Interviewer: The target is ferritin-related protein YciE from Alphaproteobacteria: MADAQHTSLIITGLKNAHAMENQALSIMKPQVSRIENYPEVARRLEQHIAETESQIARLEDLLDSFDTDHSTLKDMALSVAGSVAAMGHTIAADEILKNSFANFAFEHFEIAAYKSMLVLSELGGYREVTAVLQTNLKEEQAMAQWLDENLRDVTLRFASLKESGQTAKV

The starting minibinder is: MTKDEEEIMLLSNQITLTSISLAILRFYASGGGVDDPPKMEAAIEATKAKLRDLKRRLAEAKERKRRKQ

The two are predicted to dock like this:
Amino acid sequence: MADAQHTSLIITGLKNAHAMENQALSIMKPQVSRIENYPEVARRLEQHIAETESQIARLEDLLDSFDTDHSTLKDMALSVAGSVAAMGHTIAADEILKNSFANFAFEHFEIAAYKSMLVLSELGGYREVTAVLQTNLKEEQAMAQWLDENLRDVTLRFASLKESGQTAKV
Amino acid sequence: MTKDEEEIMLLSNQITLTSISLAILRFYASGGGVDDPPKMEAAIEATKAKLRDLKRRLAEAKERKRRKQ
Repeated sequence: MADAQHTSLIITGLKNAHAMENQALSIMKPQVSRIENYPEVARRLEQHIAETESQIARLEDLLDSFDTDHSTLKDMALSVAGSVAAMGHTIAADEILKNSFANFAFEHFEIAAYKSMLVLSELGGYREVTAVLQTNLKEEQAMAQWLDENLRDVTLRFASLKESGQTAKV
Repeated sequence: MTKDEEEIMLLSNQITLTSISLAILRFYASGGGVDDPPKMEAAIEATKAKLRDLKRRLAEAKERKRRKQ
């Protein structure tokens, strides 16, 4: 009977994570098509977009196992997705650096959300939910680590392209 | 958890995510050199409007919960 209250909390958390991951796609996808001079960034972003799509599918599978209405999830995803679409129509001379900062910040938000949900899932004994959250968290931590370690190289390449008069922005 | 309580948690999350989007757009706008300034300003205003709507809906859900206890 306490389990029914805990189950509701887990379901709500999974819905919130689903919306969060759809926003992550909205942040990353406009960036990929614009990148011209940073192929390692483009490749890693394409990989992480695919990881994020798999994370969404895993969350949807979990929510299906709780017999949850998918129409609400679609509405929530659409609600967050449009907010950052304008990023594809901008930007300053240092666009690639600003993208790196935004990606780094959002990955850490996702890590915090998954860590919190993981505690709740483990406390409630939700083994299948715990396994999915661990998989998603591991992927977010790997991306966050890559972003952190790659920032120096991106910045150096940006400076080098600027000094040579080449396109450094993207 | 009641339907109102769930709605409050979901709306709160949407507000947080939309606030992050607004912060990102404002950060991008602050650096100058925006390719299409009117389009960037329109996106910021649209995001602000979405945030206002979400906050209104949250207040309404909280009021419904309060009236039901």

Designer: Every structure and binding effect here, however plausible, is computed rather than measured.

Interviewer: The first trial makes the swaps Q14N and F27L in the binder's first helix. Gln14 hydrogen-bonds to target Ser79, and Phe27 rests against target Lys98 and Phe101. Would the pair change binding?

Designer: Yes, it is predicted to bind more strongly and becomes the reference, the design we build on. Asn14 only grazes the target and Leu27 keeps Lys98, while binder Ile24 and Leu25 reach target Val84. The helix may settle better, but neither swap can be credited alone.

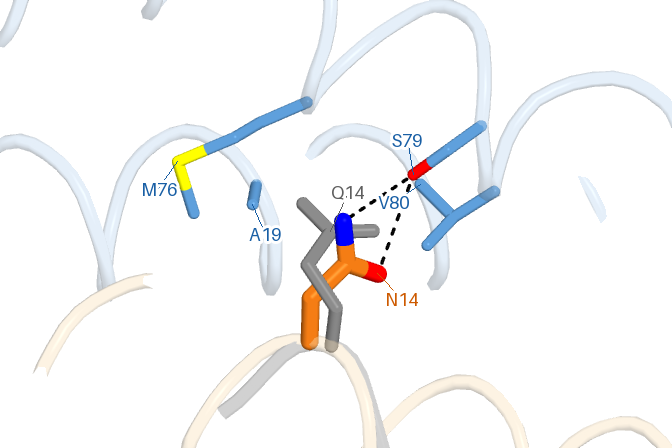
Q14N beside target Met76, Ser79 and Val80, with the old side chain gray, the new one orange and target residues blue. Here and below, any dashes link polar atoms that lie close in one sampled model; the text follows the consensus of the predictions, so the two can differ.

Interviewer: Next are N14Q and G33D. Asn14 skims target Met76, Ser79 and Val80, and Gly33, in the binder's loop, bonds backbone to backbone with target Ile91. Help or hurt?

Designer: Neither, really, by the prediction, so the reference stays. Gln14 makes little contact, and Asp33 bonds to target Ala92 instead, perhaps an even trade.

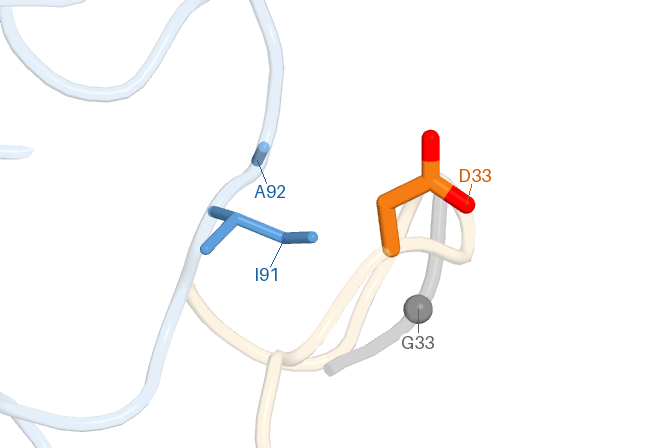
G33D beside target Ile91 and Ala92.

Interviewer: Take L27Y and Y28S. Leu27 touches target Lys98; Tyr28 lies against target Met87, Thr90 and Lys98 and hydrogen-bonds to Asn99. Tighter, looser or the same?

Designer: Looser, as modelled. Tyr27 adds target Phe101, but Ser28 hardly reaches the surface and loses Asn99. Serine is probably too short to replace the ring.

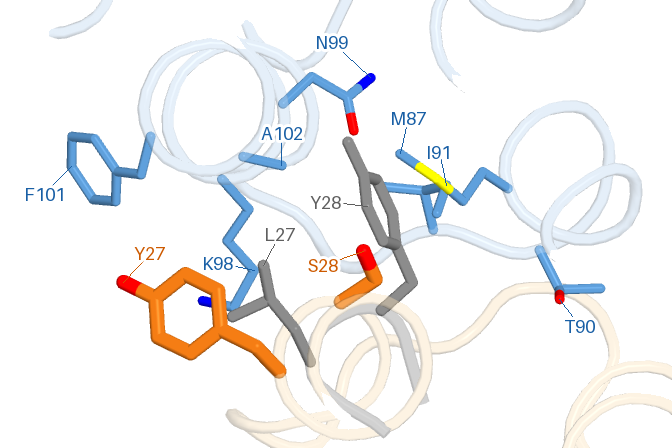
L27Y and Y28S near target Met87, Lys98, Asn99 and Phe101.

Interviewer: Now L17K and L25Y. Midway along the first helix, Leu17 nestles among target Ala19, Met20, Gln23, Val80, Phe106 and Phe109, while Leu25 meets target Val84. Is this variant worse than the reference?

Designer: Yes, it is predicted to be far worse, with no reliable bound arrangement to read contacts from. Burying lysine's charge in a greasy pocket is a likely cause, though the bulky tyrosine may contribute.

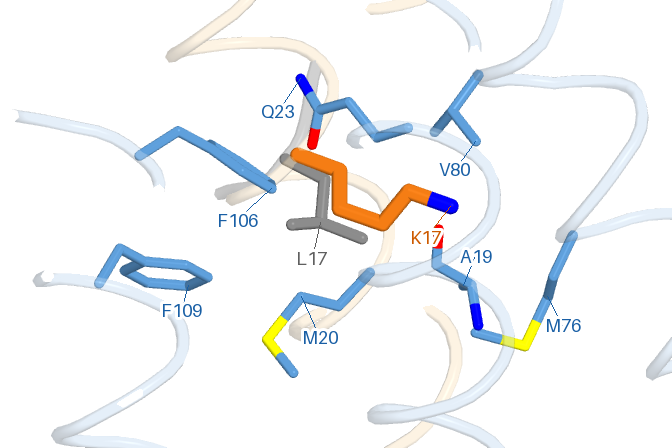
L17K laid onto the reference's pose, among target Met20, Val80, Phe106 and Phe109.

Interviewer: With N13F and G33D, Asn13 in the first helix starts out hydrogen-bonded to target Asn16, and Gly33 to target Ile91. Does the variant lose affinity?

Designer: No, it gains a great deal of predicted affinity, and both swaps enter the reference. Phe13 covers target Asn16, Met20 and Phe109, while Asp33 makes backbone bonds to target Thr90, Ile91 and Ala92. Since G33D brought no gain alongside N14Q, I suspect the ring matters most, extending the nonpolar patch around binder Leu17.

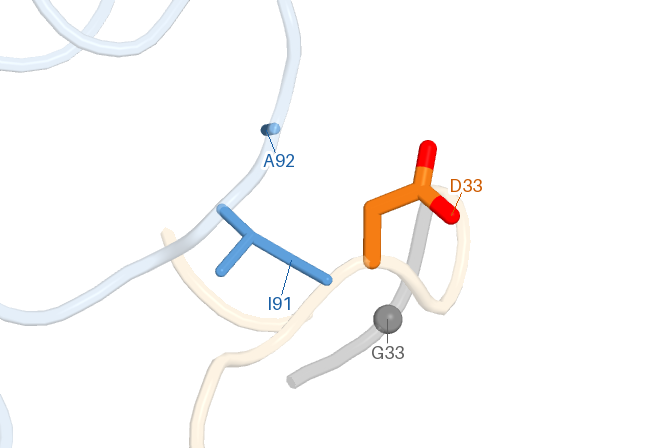
G33D next to target Ile91 and Ala92.

Interviewer: Consider M1L and F13R. The binder's Met1 touches target Ser8 and Leu9, and Phe13 covers the patch you just described. Good or bad for binding?

Designer: Very bad, in the prediction. Leu1 keeps target Ser8, but Arg13 touches only target Asn16. Losing Met20 and Phe109, which suit a ring better than a charge, probably explains much of it.

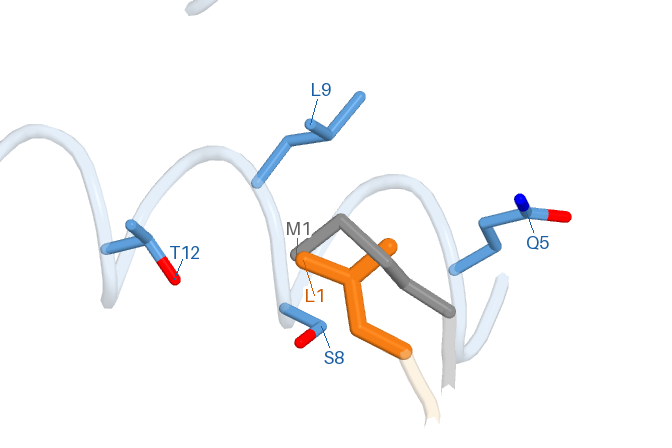
M1L near target Gln5, Ser8, Leu9 and Thr12.

Interviewer: In L10W and L17V, Leu10 starts against target Thr12, Lys15 and Met76, and Leu17 fills its pocket. Would binding differ from the reference?

Designer: Yes, it is expected to be much weaker. Val17 reaches only target Gln23 and Phe109, likely leaving the pocket underfilled. Trp10 adds target Asn16 and Ala19, but binder Glu6 loses its salt bridge to target Lys15, so either swap could be costly.

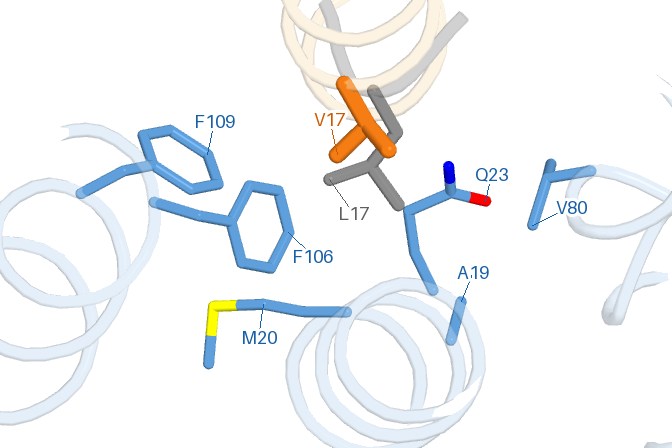
L17V among target Ala19, Met20, Gln23 and Phe109.

Interviewer: What about L17P and D33G, replacing that pocket leucine and the aspartate lying along target Thr90 to Ala92? Do they help or hurt?

Designer: They hurt predicted binding. Pro17 loses target Ala19, Met20 and Val80, and Gly33 keeps only a backbone bond to target Ile91. Proline lacks a backbone amide hydrogen, so it may strain the helix as well as filling less space.

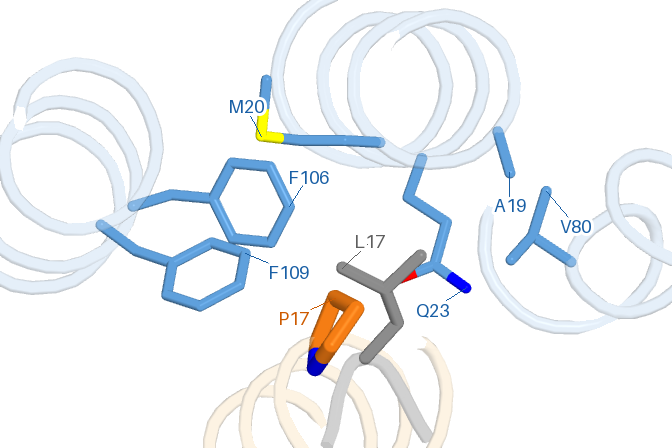
L17P among target Met20, Gln23, Phe106 and Phe109.

Interviewer: Then S21H and I24V, in the first helix. Ser21 hydrogen-bonds to target Gln23, and Ile24 sits against target Ile27 and Ala102. Your verdict?

Designer: Much looser, as computed. His21 leans on target Ser83 and Met87 without the Gln23 bond, and Val24 exchanges target Ile27 for Met87. A bulky ring may fit poorly where a small polar group sat, though the swaps aren't separated.

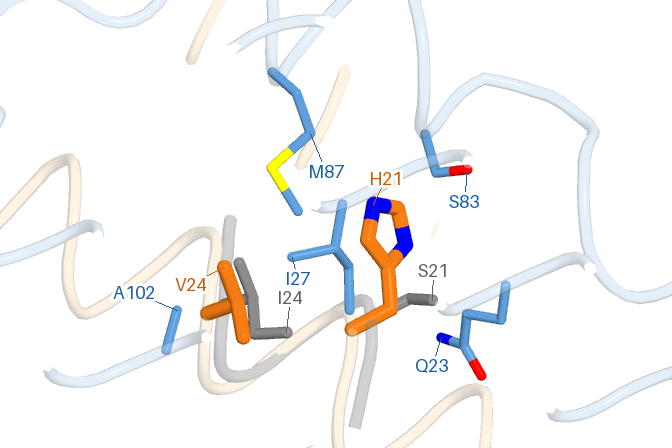
S21H and I24V near target Gln23, Ile27, Met87 and Ala102.

Interviewer: For M9V and Y28Q, binder Met9 touches target Leu9 and Thr12, and Tyr28 touches target Met87 and Lys98 while bonding to Asn99. Is the variant a poorer binder?

Designer: Yes, it is modelled as worse. Val9 loses target Leu9. Gln28 still bonds to target Asn99 but leaves Lys98, hinting that the hydrogen bond alone cannot stand in for tyrosine.

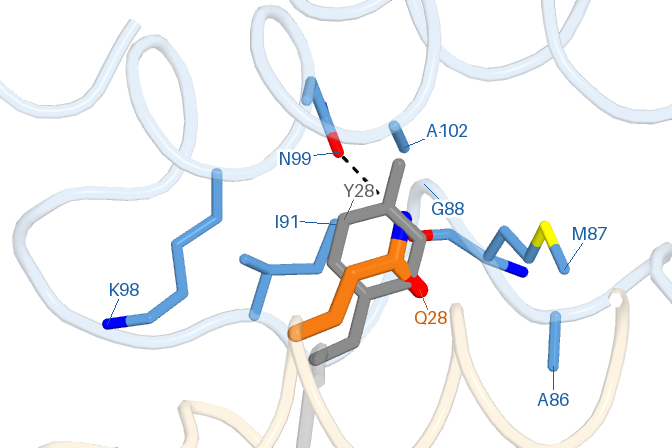
Y28Q near target Met87, Ile91, Lys98 and Asn99.

Interviewer: Next, I20V and L25V. Binder Ile20 lies on target Phe106 and Phe109, and Leu25 on target Ala86 and Met87. Is affinity lost?

Designer: Yes, predicted affinity falls. Val20 keeps only Phe106, and Val25 just brushes target Ser83 and Val84. Both remain nonpolar, so shorter reach is the likely trouble.

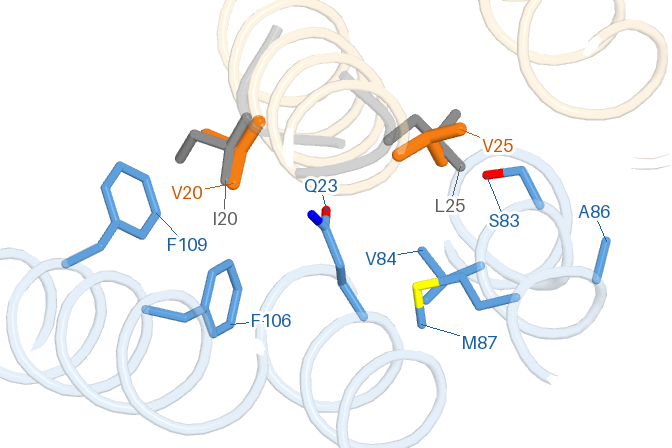
I20V and L25V near target Ala86, Met87, Phe106 and Phe109.

Interviewer: L17S and L25N replace the pocket leucine and the one on target Ala86 and Met87. Good or bad?

Designer: Bad, according to the prediction. Ser17 hydrogen-bonds to target Gln23 and touches Phe109, while Asn25 bonds to the backbone of target Ser83 and Ala86. These polar bonds apparently don't repay the lost nonpolar burial.

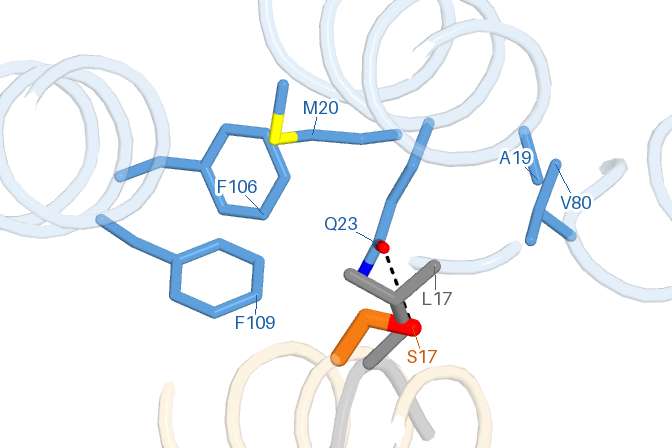
L17S among target Met20, Gln23, Val80 and Phe109.

Interviewer: Now F13A and D33T. Phe13 spans target Asn16, Met20 and Phe109, and Asp33 holds the target's loop at Thr90 to Ala92. Would binding change?

Designer: Yes, it is computed to be far weaker. Ala13 retains only Asn16, and Thr33 scarcely meets the loop. Both sites lose contact, so they may share the cost.

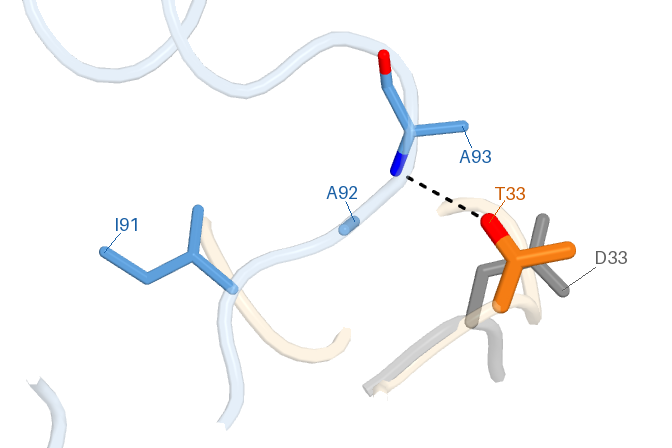
D33T beside target Ile91, Ala92 and Ala93.

Interviewer: In M9I and D35Q, Met9 starts on target Leu9 and Thr12, and Asp35, in the binder's loop, on target His89 and Ile91. Help or hurt?

Designer: Neither, as modelled, and the reference is unchanged. Ile9 loses Leu9, while Gln35 keeps its neighbours and adds a backbone bond to His89. Binder Asp33 also loses its bond to target Thr90, which suggests that bond is dispensable.

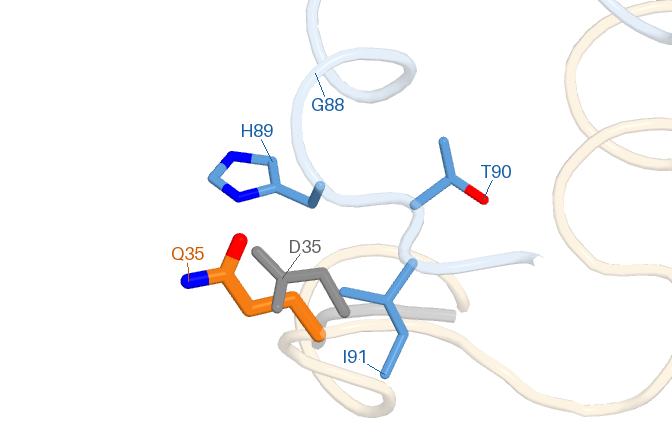
D35Q beside target His89, Thr90 and Ile91.

Interviewer: Take I20F and S21N, where Ile20 contacts target Phe106 and Phe109 and Ser21 bonds to target Gln23. Tighter, looser or the same?

Designer: About the same predicted binding, so neither is kept. Phe20 adds target Ala105, and Asn21 keeps Gln23 while also bonding to target Ser83 and the Val80 backbone. Both seem to preserve the original roles, but the extra contacts bring no evident gain.

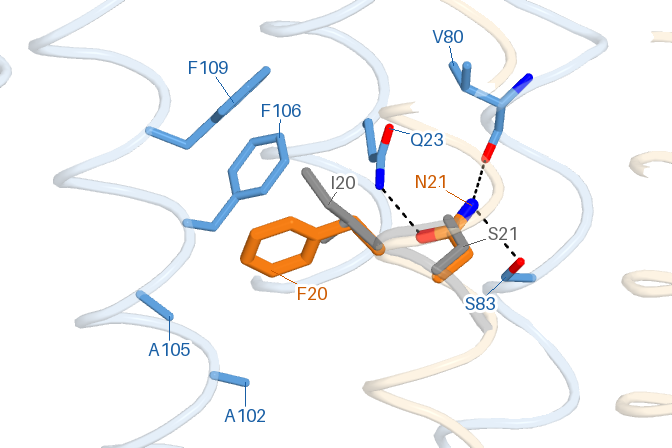
I20F and S21N near target Gln23, Ser83, Ala105 and Phe106.

Interviewer: S21V comes with Y28Q. Ser21 bonds to target Gln23, and Tyr28 engages target Met87, Lys98 and Asn99. Is this worse than the reference?

Designer: Yes, far worse in the prediction. Val21 touches target Gln23 and Met87, but its side chain cannot hydrogen-bond, and binder Leu17 loses Gln23 too. Gln28 keeps Asn99 but leaves Met87 and Lys98. The two losses probably add up.

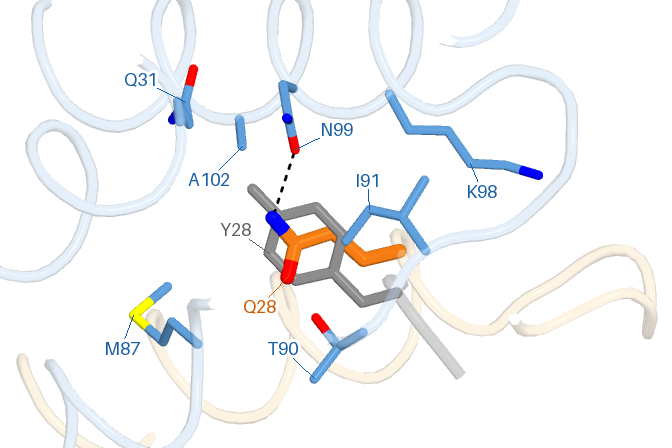
Y28Q near target Met87, Ile91, Lys98 and Asn99.

Interviewer: Y28M and D35T change that same tyrosine and the aspartate on target His89 and Ile91. Does affinity drop?

Designer: Yes, it is expected to. Thr35 bonds to His89 and keeps Ile91. Met28 still lies against target Met87 and Lys98 but lacks the Asn99 bond, suggesting nonpolar contact alone is not enough there.

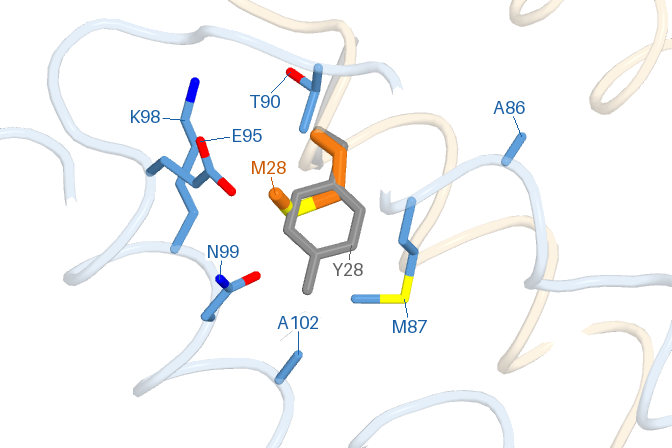
Y28M near target Met87, Thr90, Lys98 and Asn99.

Interviewer: Consider F13N and D35V. Phe13 rests on target Asn16, Met20 and Phe109, and Asp35 on target His89 and Ile91. Good or bad for binding?

Designer: Very bad, as computed. Asn13 regains its hydrogen bonding to Asn16 but gives up Met20 and Phe109, and Val35 shifts to target Thr90. As with arginine and alanine, the missing ring is the likeliest cause.

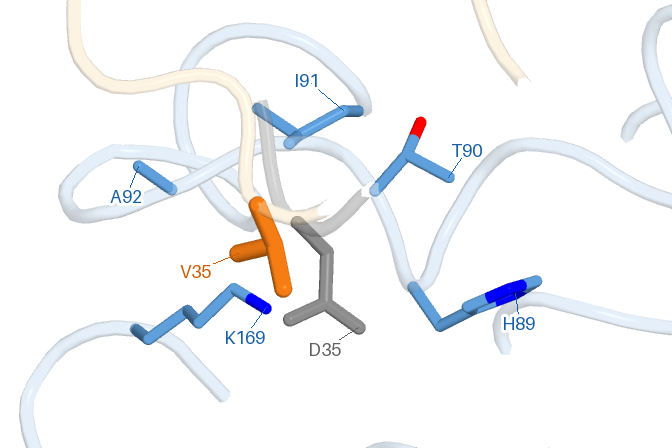
D35V near target His89, Thr90 and Ile91, with the old binder laid onto the new pose.

Interviewer: For Y28I and K50Q, Tyr28 holds target Met87, Lys98 and Asn99, and Lys50, in the binder's second helix, bonds to the backbone of target Ser79. Would the variant bind any differently?

Designer: Yes, far more weakly, by the prediction. Gln50 keeps that bond and adds one to the Ser79 side chain. Ile28 touches target Met87 and Thr90 but loses Lys98 and Asn99, which probably accounts for more of the drop.

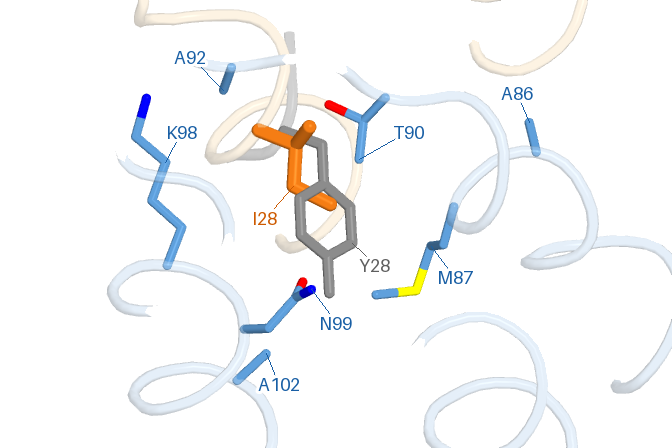
Y28I near target Met87, Thr90, Lys98 and Asn99.

Interviewer: Which design is best overall?

Designer: The one carrying N13F, Q14N, F27L and G33D, predicted to bind far better than the start, with a confidently modelled interface: MTKDEEEIMLLSFNITLTSISLAILRLYASGGDVDDPPKMEAAIEATKAKLRDLKRRLAEAKERKRRKQ

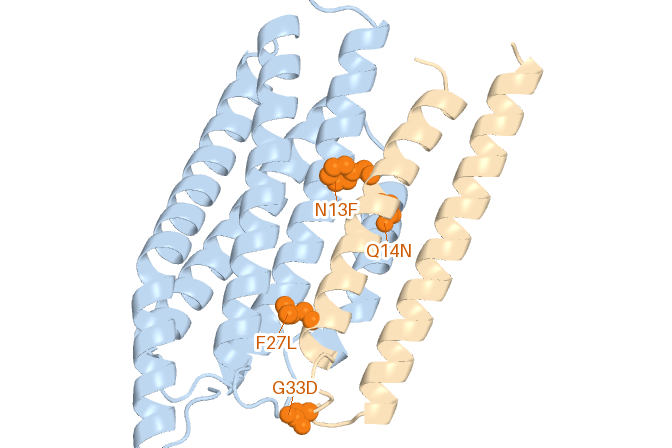
The final complex, target pale blue and binder pale orange, with side chains that differ from the start as orange spheres.

Interviewer: So what does this target want from a binder?

Designer: The swaps came in pairs, so single positions are inferred, but the predictions favor a nonpolar helix face over target Met20, Phe106 and Phe109. On the binder, that means phenylalanine at 13, leucine at 17 and a large nonpolar residue such as isoleucine or phenylalanine at 20, with Ile24 and Leu25 continuing the surface.

They also favor a small hydrogen-bonding side chain at 21, serine or asparagine, facing target Gln23, and tyrosine at 28, which combines contact with target Met87 and Lys98 with a bond to Asn99. Binder Asp33 fits along target Ile91 and Ala92, while binder positions 9 and 35 tolerate some change.

They disfavor charged or small residues at 13 and 17, proline in the helix, trimming the central nonpolar side chains to valine, and trading buried nonpolar contact for extra hydrogen bonds.